# Side-chain swaps in a nanobody designed against Arabidopsis F-box protein At1g48060

The site on the *Arabidopsis thaliana* F-box protein At1g48060 posed a mixed chemical problem. Aromatic rings lay among acidic and basic side chains, many of them on loops, so a binder had to cover nonpolar surface while accommodating the neighboring charges. The binder was a 122-residue nanobody.

Target sequence: MKPQEEEEKNENMARKRSKSSSSLSIPLDIATDIFLRLPAKSVVRFSCVAKHWSSITTAPYFTNSFETRPNLLFFFKEADRFFVVTVPKPNRRPNESVSHTSSQILDSYQTPYPKHSCFTIKTESVHGLICFQRGTKPIVWNPTMRKFKPLRKPDKSWESLTVFLGYDPLERTHKVVAMPCDKASDECRILTLGSADQESWRTVKTNYKHHPSRGNRKNNYGPCRCINGVLYYLAEIDRHRLIGKFAFLGHSNVKNSLPMWVLEGEKKGEWSTYNFLPLSHYDRRLEFHFKLIGITNDGELIYVPNTVFKTFEVIYIDPIRKTFSLVKYEGVADKGFRQRNGLGEDKPLRGIQYSPNHVETLLSL

Starting nanobody: DVQLVESGGGLVQPGGSLRLSCVASGFTFGKYSMGWVRQAPGKGLEWVSQISWRGEKGYADSVKGRFAISRDNAKNTLYLQMNRLKPEDTAVYYCAAQFEITWEGEWTFDYAGQGTQVTVSS

Folding the sequences together gives this model.
Amino acid sequence: MKPQEEEEKNENMARKRSKSSSSLSIPLDIATDIFLRLPAKSVVRFSCVAKHWSSITTAPYFTNSFETRPNLLFFFKEADRFFVVTVPKPNRRPNESVSHTSSQILDSYQTPYPKHSCFTIKTESVHGLICFQRGTKPIVWNPTMRKFKPLRKPDKSWESLTVFLGYDPLERTHKVVAMPCDKASDECRILTLGSADQESWRTVKTNYKHHPSRGNRKNNYGPCRCINGVLYYLAEIDRHRLIGKFAFLGHSNVKNSLPMWVLEGEKKGEWSTYNFLPLSHYDRRLEFHFKLIGITNDGELIYVPNTVFKTFEVIYIDPIRKTFSLVKYEGVADKGFRQRNGLGEDKPLRGIQYSPNHVETLLSL
Amino acid sequence: DVQLVESGGGLVQPGGSLRLSCVASGFTFGKYSMGWVRQAPGKGLEWVSQISWRGEKGYADSVKGRFAISRDNAKNTLYLQMNRLKPEDTAVYYCAAQFEITWEGEWTFDYAGQGTQVTVSS
């Protein structure tokens, strides 16, 4: 088994120049390279223009190679509409300890909210996908392709469950993992997206009976991470201890320091605790108005406003370099955005969800 | 111990005015977003107005132009001036701190008062 070697071989094979028609003004391998550098919405738009361009952008090599910089996904619902906004992570200037900048949003759109649906729990964004729960039914979302895919219930007998989303870099596939959450269990259900004609749940035994901890009701974020194909989450094993995977535990109300537990290497049971300075260390005025929602792949803490009226600001803190960046994003929440989207001008945006580390993916659901 | 105490409700004729007050204690008032929600008889909670820590004001469409929210951070007091009252404004009015609506559509807040009755009838 050599998935990494297969991936590298596939990339190398895709670099091979294919024989293209001499009637084209741009050789096929050059067109592919150009398309790989475009935003996803441009790639989708061009794929509608000509069949050979569509064949390039839908080919496995292209969809597996297409990846954008991680950004912050920001979404909310109003009435029967679902609003999605993507904002870029700021460019960091090496020798600035404090910065205040402005930036434009990358993209925004709206779509009908699934009728009579109430999504209660979401995963983090993993390789461009997010998974919601509607009761015991998982729903996968690709924000880039603007598609939702409802999945079969993992088990008809489970009255409650928690869903996780992972990405297996060896198989280059997403996996949806479901666990019962009311009672400890040594079973989970796993579904691989994009495999075979019908996707089905398979049963996998775990080494311990456990159940995952539920997320915070206000943020609806469970403490879960997928790192190098391994899911890390908080869990309970019997009533005497939590034996878990790594979970990010930073919360907005900590004044003196924010502990973070990190799994060191792959050795079993070896954890380190790191403490970093709270937001109040950098600016006391902001402590009550921003909340910690996550960490970038570069190790930056992300704080978002508790309430979004007419301005949208995000704080990025590098806890190692002890730098502070406040970015005001233009084109969201302001009068222009509200008018274009039929939103009330004197209302805060409501029910906002955030997904850091979101990349665009062309994966067809 | 955190308290939010509303006052200023009562009975008023249509077209009349009332001024609601909410006195806060037990937390740093000036650091919080504050707001008003109401519940008419037999109905769910309805967001009325909100004022951010920066002084940004928001109003429900049903009250815009008639109601004015304000705060006095020195007195730890939130106000709602209600003008041109209508029978539809009849409700219990609640003061809330750190007020928001969740993704599921549920109201959450860090603190809320017990409410004050406003009745608009001829």
């Amino acid at each position: 088994m050599k998935p990494q070697e297969e991936e590298e071989k596939n990339e190398n094979m895709a670099r091979k120049r294919s024989k293209s028609s001499s009637s084209l003004s741009i050789p096929l391998d050059i067109a592919t390279d150009i398309f790989l550098r475009l935003p996803a919405k441009s790639v989708v738009r061009f794929s509608c223009v000509a069949k050979h361009w569509s064949s390039i952008t839908t080919a496995p090599y292209f969809t597996n190679s297409f990846e954008t910089r991680p950004n912050l996904l920001f979404f909310f619902k109003e009435a029967d509409r679902f609003f999605v906004v993507t904002v870029p992570k700021p460019n960091r200037r090496p020798n600035e300890s404090v910065s205040h900048t402005s930036s434009q949003i990358l993209d925004s759109y709206q779509t009908p909210y699934p009728k009579h649906s109430c999504f209660t729990i979401k995963t983090e964004s993993v390789h461009g996908l997010i998974c919601f729960q509607r009761g015991t039914k998982p729903i996968v979302w690709n924000p880039t392709m603007r598609k939702f895919k409802p999945l079969r219930k993992p088990d008809k007998s489970w009255e409650s469950l928690t869903v996780f989303l992972g990405y297996d870099p060896l198989e280059r596939t997403h996996k949806v993992v479901a666990m019962p959450c009311d009672k400890a269990s040594d079973e989970c259900r796993i579904l691989t997206l994009g495999s075979a004609d019908q996707e089905s749940w398979r049963t996998v035994k775990t080494n311990y009976k456990h159940h995952p901890s539920r997320g915070n009701r206000k943020n609806n974020y469970g403490p879960c991470r997928c790192i190098n194909g391994v899911l890390y989450y908080l869990a309970e094993i019997d009533r005497h201890r939590l034996i878990g995977k790594f979970a990010f535990l930073g919360h907005s109300n900590v004044k003196n320091s924010l502990p973070m537990w990190v799994l060191e290497g792959e050795k079993k049971g070896e954890w380190s605790t790191y403490n970093f300075l709270p937001l109040s260390h950098y600016d006391r005025r902001l402590e009550f108005h921003f909340k910690l929602i996550g960490i970038t792949n570069d190790g930056e803490l992300i704080y978002v406003p508790n309430t979004v009226f007419k301005t949208f600001e995000v704080i990025y803190i590098d806890p190692i370099r002890k730098t502070f960046s406040l970015v005001k994003y233009e084109g969201v929440a302001d009068k222009g955005f509200r008018q274009r989207n039929g939103l009330g001008e004197d209302k805060p945006l409501r029910g906002i969800q955030y997904s850091p580390n979101h990349v665009e993916t062309l994966l067809s659901l | 111990d955190v308290q939010l105490v509303e006052s200023g409700g009562g009975l008023v004729q249509p077209g009349g005015s009332l001024r609601l007050s909410c006195v806060a204690s037990g937390f740093t008032f000036g650091k919080y977003s504050m707001g008003w929600v109401r519940q008419a008889p037999g109905k769910g909670l309805e967001w009325v107005s909100q004022i951010s820590w920066r002084g940004e004001k928001g109003y429900a469409d049903s009250v815009k132009g008639r109601f004015a929210i304000s705060r006095d951070n020195a007195k730890n007091t939130l106000y709602l001036q209600m003008n041109r009252l209508k029978p539809e404004d009849t409700a219990v009015y609640y003061c809330a701190a750190q007020f928001e609506i969740t993704w599921e559509g549920e109201w959450t807040f860090d603190y809320a008062g017990q409410g004050t009755q406003v009745t608009v009838s001829s």

All structures and changes in binding were computed, and none was measured in the laboratory. Residues were numbered sequentially along each chain, not by an antibody scheme. Each design was made from and compared with the reference, the best design so far, which was initially the starting nanobody.

Design 1. The binder received F to L at position 99 and I to S at position 101. Its F99 had no consistent partner, while I101 lay against target R350. The predicted effect on binding was probably unfavorable, and the reference was kept. No reliable pose emerged. Lost packing against target R350 may have contributed, but the two swaps were not separated.

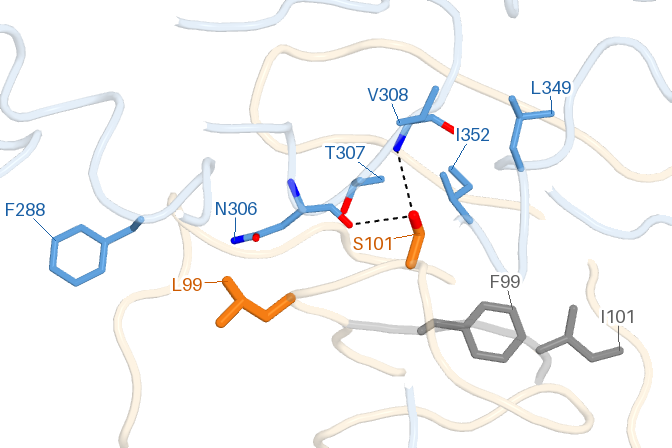
F to L at position 99 and I to S at position 101, with the old binder laid onto the new pose, old side chains gray, new ones orange, and target residues including F288, N306 and T307 blue. These views use one predicted model apiece and draw its polar contacts as dashes; the text counts only contacts that most of the models share.

Design 2. The swaps were W to Y at position 103 and D to Y at position 110. Binder W103 had contacted target F75, F76, K77, F82, F119 and Q353, with hydrogen bonds to K77 and F119, and binder D110 had formed a salt bridge with target K218. The pair had a roughly neutral influence on predicted binding and was not retained. Y103 lay against target T120, R217, K218, N220 and Q353 and hydrogen-bonded to the R217 backbone, while Y110 had no steady partner. The tyrosine's alternative contacts may have offset the losses.

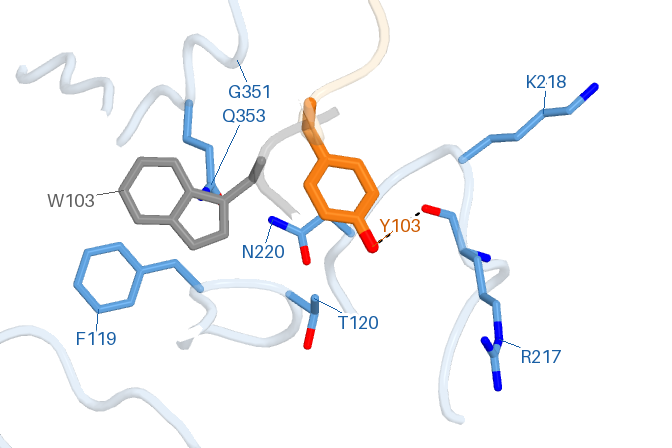
W to Y at position 103, with target residues including T120, R217, K218 and N220.

Design 3. This design combined K to S at position 31 with F to I at position 99. Binder K31 had rested on target F288 and hydrogen-bonded through its backbone to H289, whereas binder F99 lacked a lasting contact. Introducing the swaps raised the predicted affinity, and this design became the reference. S31 preserved both interactions, suggesting that they did not need a long cationic side chain, and I99 only grazed target R350. The contacts did not reveal which swap helped.

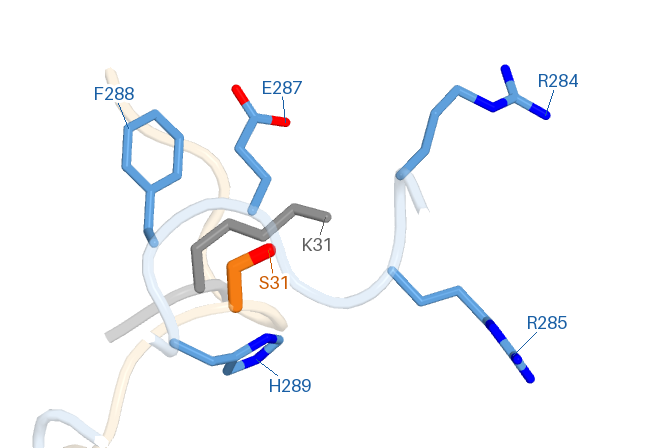
K to S at position 31, with target R284, R285, E287, F288 and H289.

Design 4. The swaps were S to H at position 33 and W to T at position 103. Binder S33 had brushed target T307 and F309, and W103 had occupied the patch around target F75, F76 and F82. The pair was predicted to disfavor complex formation and was dropped. The pose shifted, with H33 against target T307 and T103 making no stable contact. Threonine was plausibly too small to replace an aromatic ring, although the histidine may also have mattered.

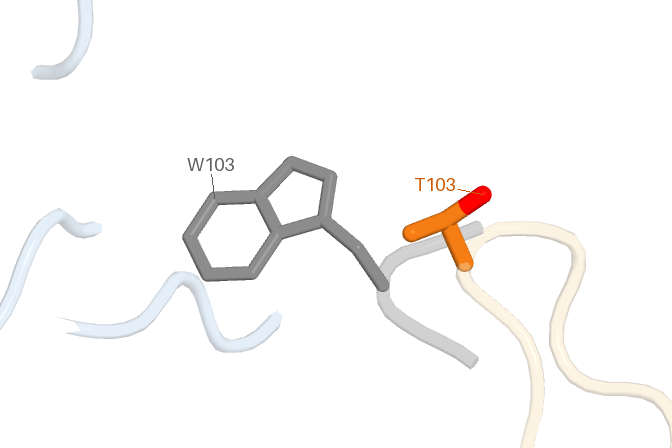
W to T at position 103, with the old binder laid onto the new pose and no target residue near enough to draw.

Design 5. S to K at position 31 accompanied E to V at position 56. Binder S31 had engaged target F288 and H289, and E56 had lain against target F309. After these swaps, the computed affinity was far lower, and the reference stood. The binder could not be placed with confidence. Because lysine at position 31 had supported a defined pose in the starting design, the valine was the likelier cause.

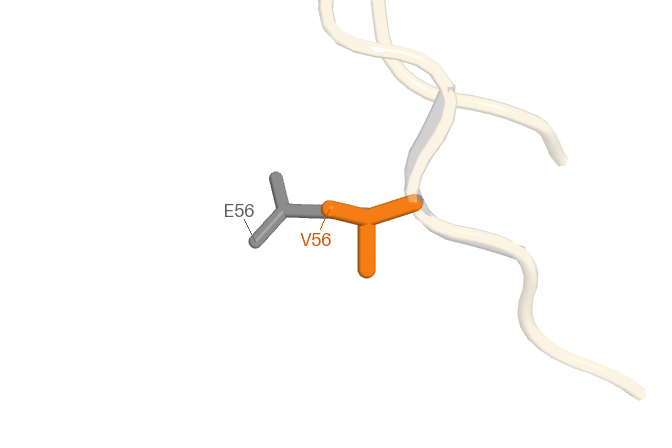
E to V at position 56, with the old binder superposed on the new pose and no target residue within drawing range.

Design 6. S to K at position 31 was paired with Y to V at position 32. Both old binder residues had touched target F288, and S31 had also bonded to target H289. This form was predicted to perform far worse than the reference and was discarded. No dependable pose was obtained. Valine may have removed useful aromatic packing against target F288, though its effect was not isolated.

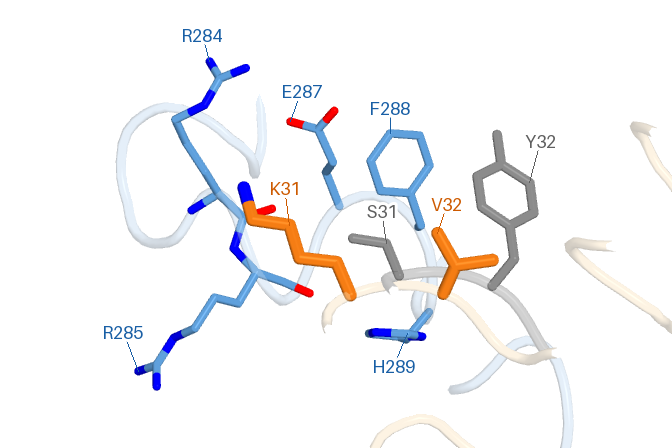
S to K at position 31 and Y to V at position 32, with target residues including F288 and H289.

Design 7. The swaps were W to F at position 53 and I to Q at position 101. Binder W53 had covered the target's helical residues L286 and H289, and I101 had met target R350. The computed effect on binding was favorable, and both swaps entered the reference. F53 kept the same partners with a smaller ring. Q101 stayed against target R350 and added a backbone-to-backbone hydrogen bond with G351. That bond may have reflected a better-seated binder loop, but neither swap could be credited alone.

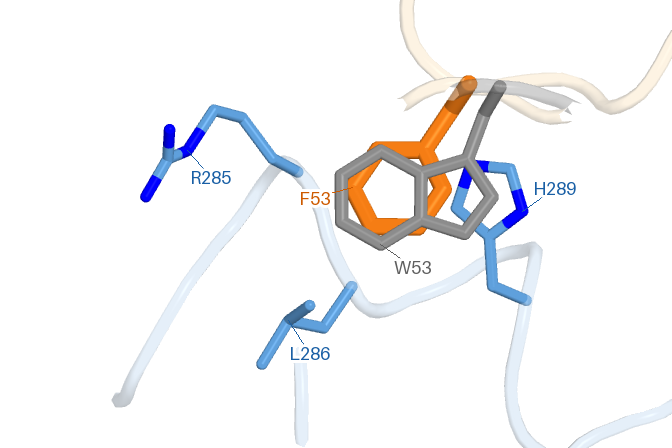
W to F at position 53, with target R285, L286 and H289.

Design 8. The single swap was Q to S at position 50, where the binder's glutamine had contacted target F309 and hydrogen-bonded to R350. It had little influence on modelled binding and was not carried forward. S50 maintained both interactions, while contacts elsewhere were gained and lost. A short polar side chain apparently could do the work of the longer amide.

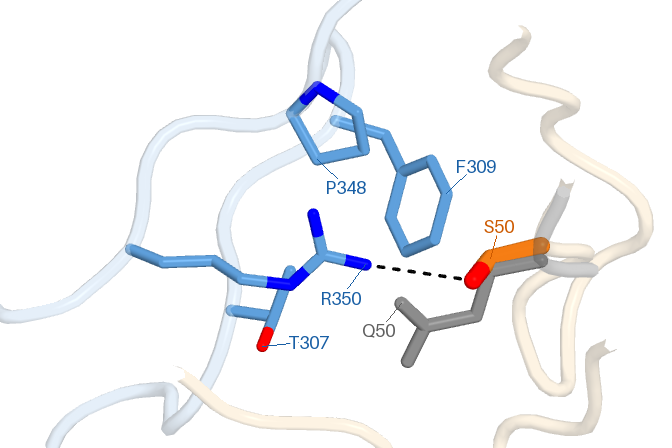
Q to S at position 50, with target T307, F309, P348 and R350.

Design 9. Q to E at position 50 replaced the same binder glutamine beside target F309 and R350. Introducing it kept the predicted affinity about level, so the reference was unchanged. E50 remained against target F309 and formed a salt bridge with R350. However, binder W47 lost its contact with that arginine, and Q101 its bond to target G351. Such rearrangements may have cancelled the benefit of pairing charges.

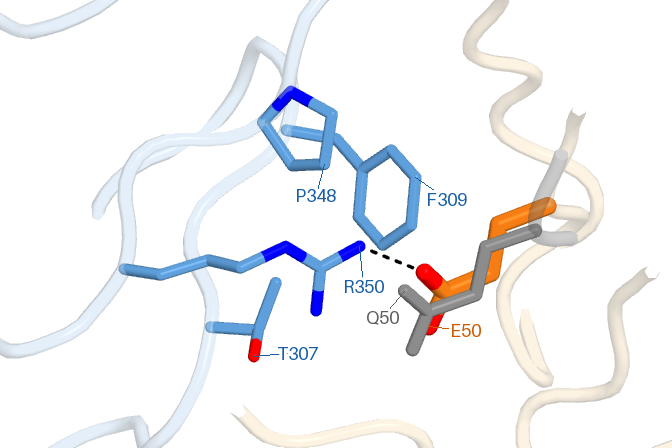
Q to E at position 50, with target T307, F309, P348 and R350.

Design 10. The swap was F to K at position 53, whose ring had rested on target L286 and H289. It was predicted to disfavor complex formation strongly and was rejected. No trustworthy pose remained. Since tryptophan and phenylalanine had both fitted here, this helical surface probably suited a broad nonpolar ring better than a flexible cation.

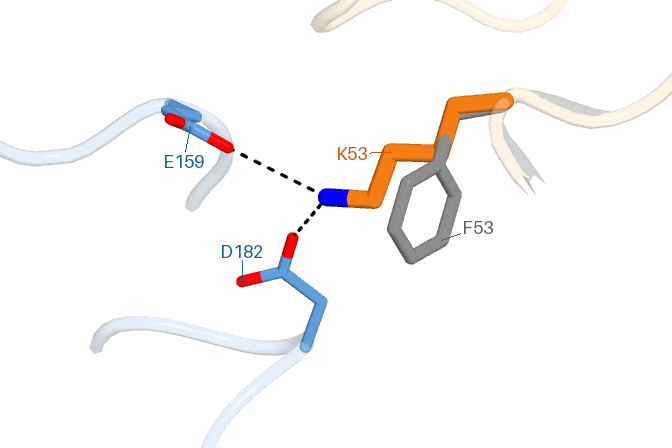
F to K at position 53, with the old binder laid onto the new pose and target E159 and D182 drawn.

Design 11. Q to D at position 50 again altered the binder residue that met target F309 and R350. After this swap, the predicted affinity was higher, and the design became the reference. D50 contacted target F309 and formed a salt bridge with R350. Elsewhere, binder W103 gained contact with target I121, and binder D61 lost its salt bridge with target K347. Because glutamate had brought no gain, charge alone seemed insufficient, and the shorter aspartate may have positioned its carboxylate with less disturbance to its neighbors.

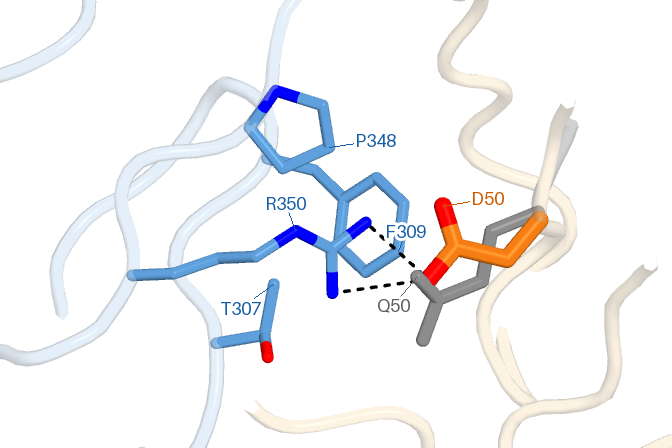
Q to D at position 50, with target T307, F309, P348 and R350.

Design 12. The swaps were D to W at position 50 and S to W at position 52. Both old residues had touched target F309, and D50 had paired with target R350. In the predictions, this form performed worse than the reference and was set aside. W50 lay against target T307 and F309 without the salt bridge, while W52 only skimmed target H289, T311 and E313. Binder E56 lost contact with target F309, and Y59 its backbone bond to target D346. Added bulk and lost charge pairing could both have contributed.

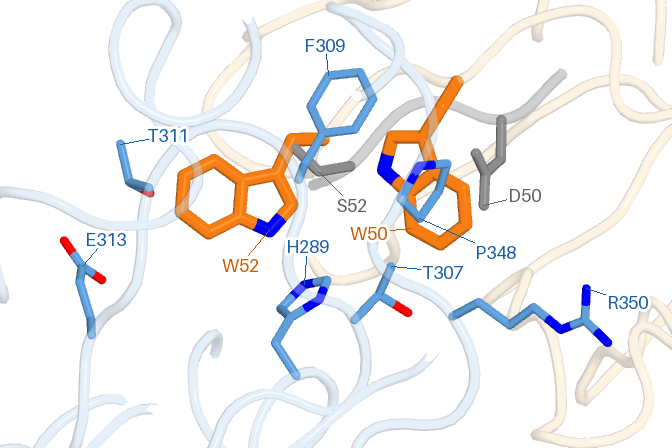
D to W at position 50 and S to W at position 52, with target residues including T307, F309 and R350.

Design 13. The swap was E to T at position 104, where the binder's glutamate had made only marginal contact with target T120. The predicted effect on binding was highly unfavorable, and E104 was kept. No pose could be assigned reliably. So slight a contact did not explain the result, and an effect on charge or loop shape remained conjecture.

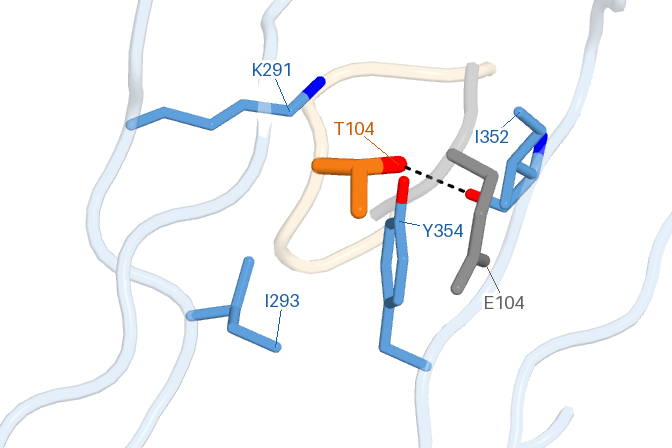
E to T at position 104, with the old binder laid onto the new pose and target K291, I293, I352 and Y354 drawn.

Design 14. The swap was E to I at position 56. Binder E56 had lain against target F309 and hydrogen-bonded to T311. This change strongly disfavored predicted binding and was not adopted. The binder's placement was uncertain. Together with design 5, the result suggested that a branched nonpolar side chain could not replace glutamate's flexible stem and polar tip, even beside an aromatic ring.

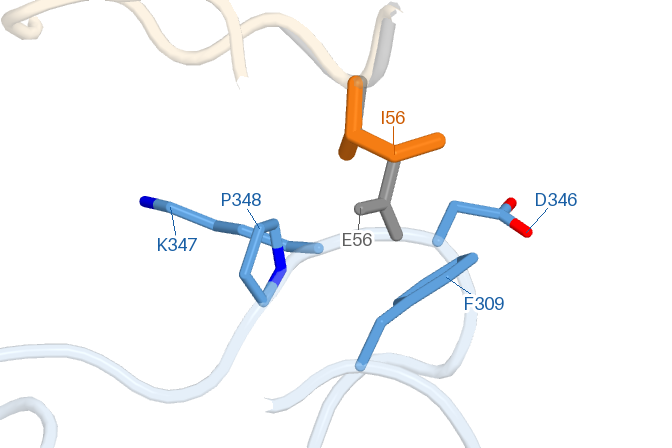
E to I at position 56, with the old binder laid onto the new pose and target F309, D346, K347 and P348 drawn.

Design 11 was the best overall and ranked far above the start in predicted binding, with a moderately confident interface. It carried K to S at position 31, Q to D at position 50, W to F at position 53, F to I at position 99 and I to Q at position 101.

Final nanobody: DVQLVESGGGLVQPGGSLRLSCVASGFTFGSYSMGWVRQAPGKGLEWVSDISFRGEKGYADSVKGRFAISRDNAKNTLYLQMNRLKPEDTAVYYCAAQIEQTWEGEWTFDYAGQGTQVTVSS

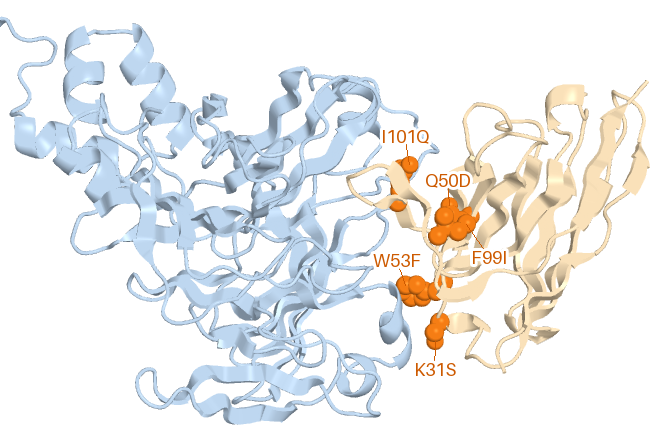
The whole final complex, with the target pale blue, the binder pale orange and side chains differing from the start as orange spheres.

The predictions favored a binder that combined aromatic packing with well-placed acids. Binder W47, Q101 and W107 surrounded target R350, and a short acid at position 50 paired with it. The target's helical surface at L286, F288 and H289 was best served by rings at binder positions 32 and 53, with serine sufficient at 31. Binder W103 covered the patch around target F75, F76 and F82, although tyrosine found other partners in one double swap. Glutamate was preferred at binder positions 56 and 104. Salt bridges from binder R54 to target E313 and from binder K64 to target D346 also lined the modelled interface, but these positions were not varied. The predictions argued against lysine at 53, branched nonpolar residues at 56 and threonine at 104. From combined swaps only, they also disfavored valine at 32, threonine at 103 and paired tryptophans at 50 and 52.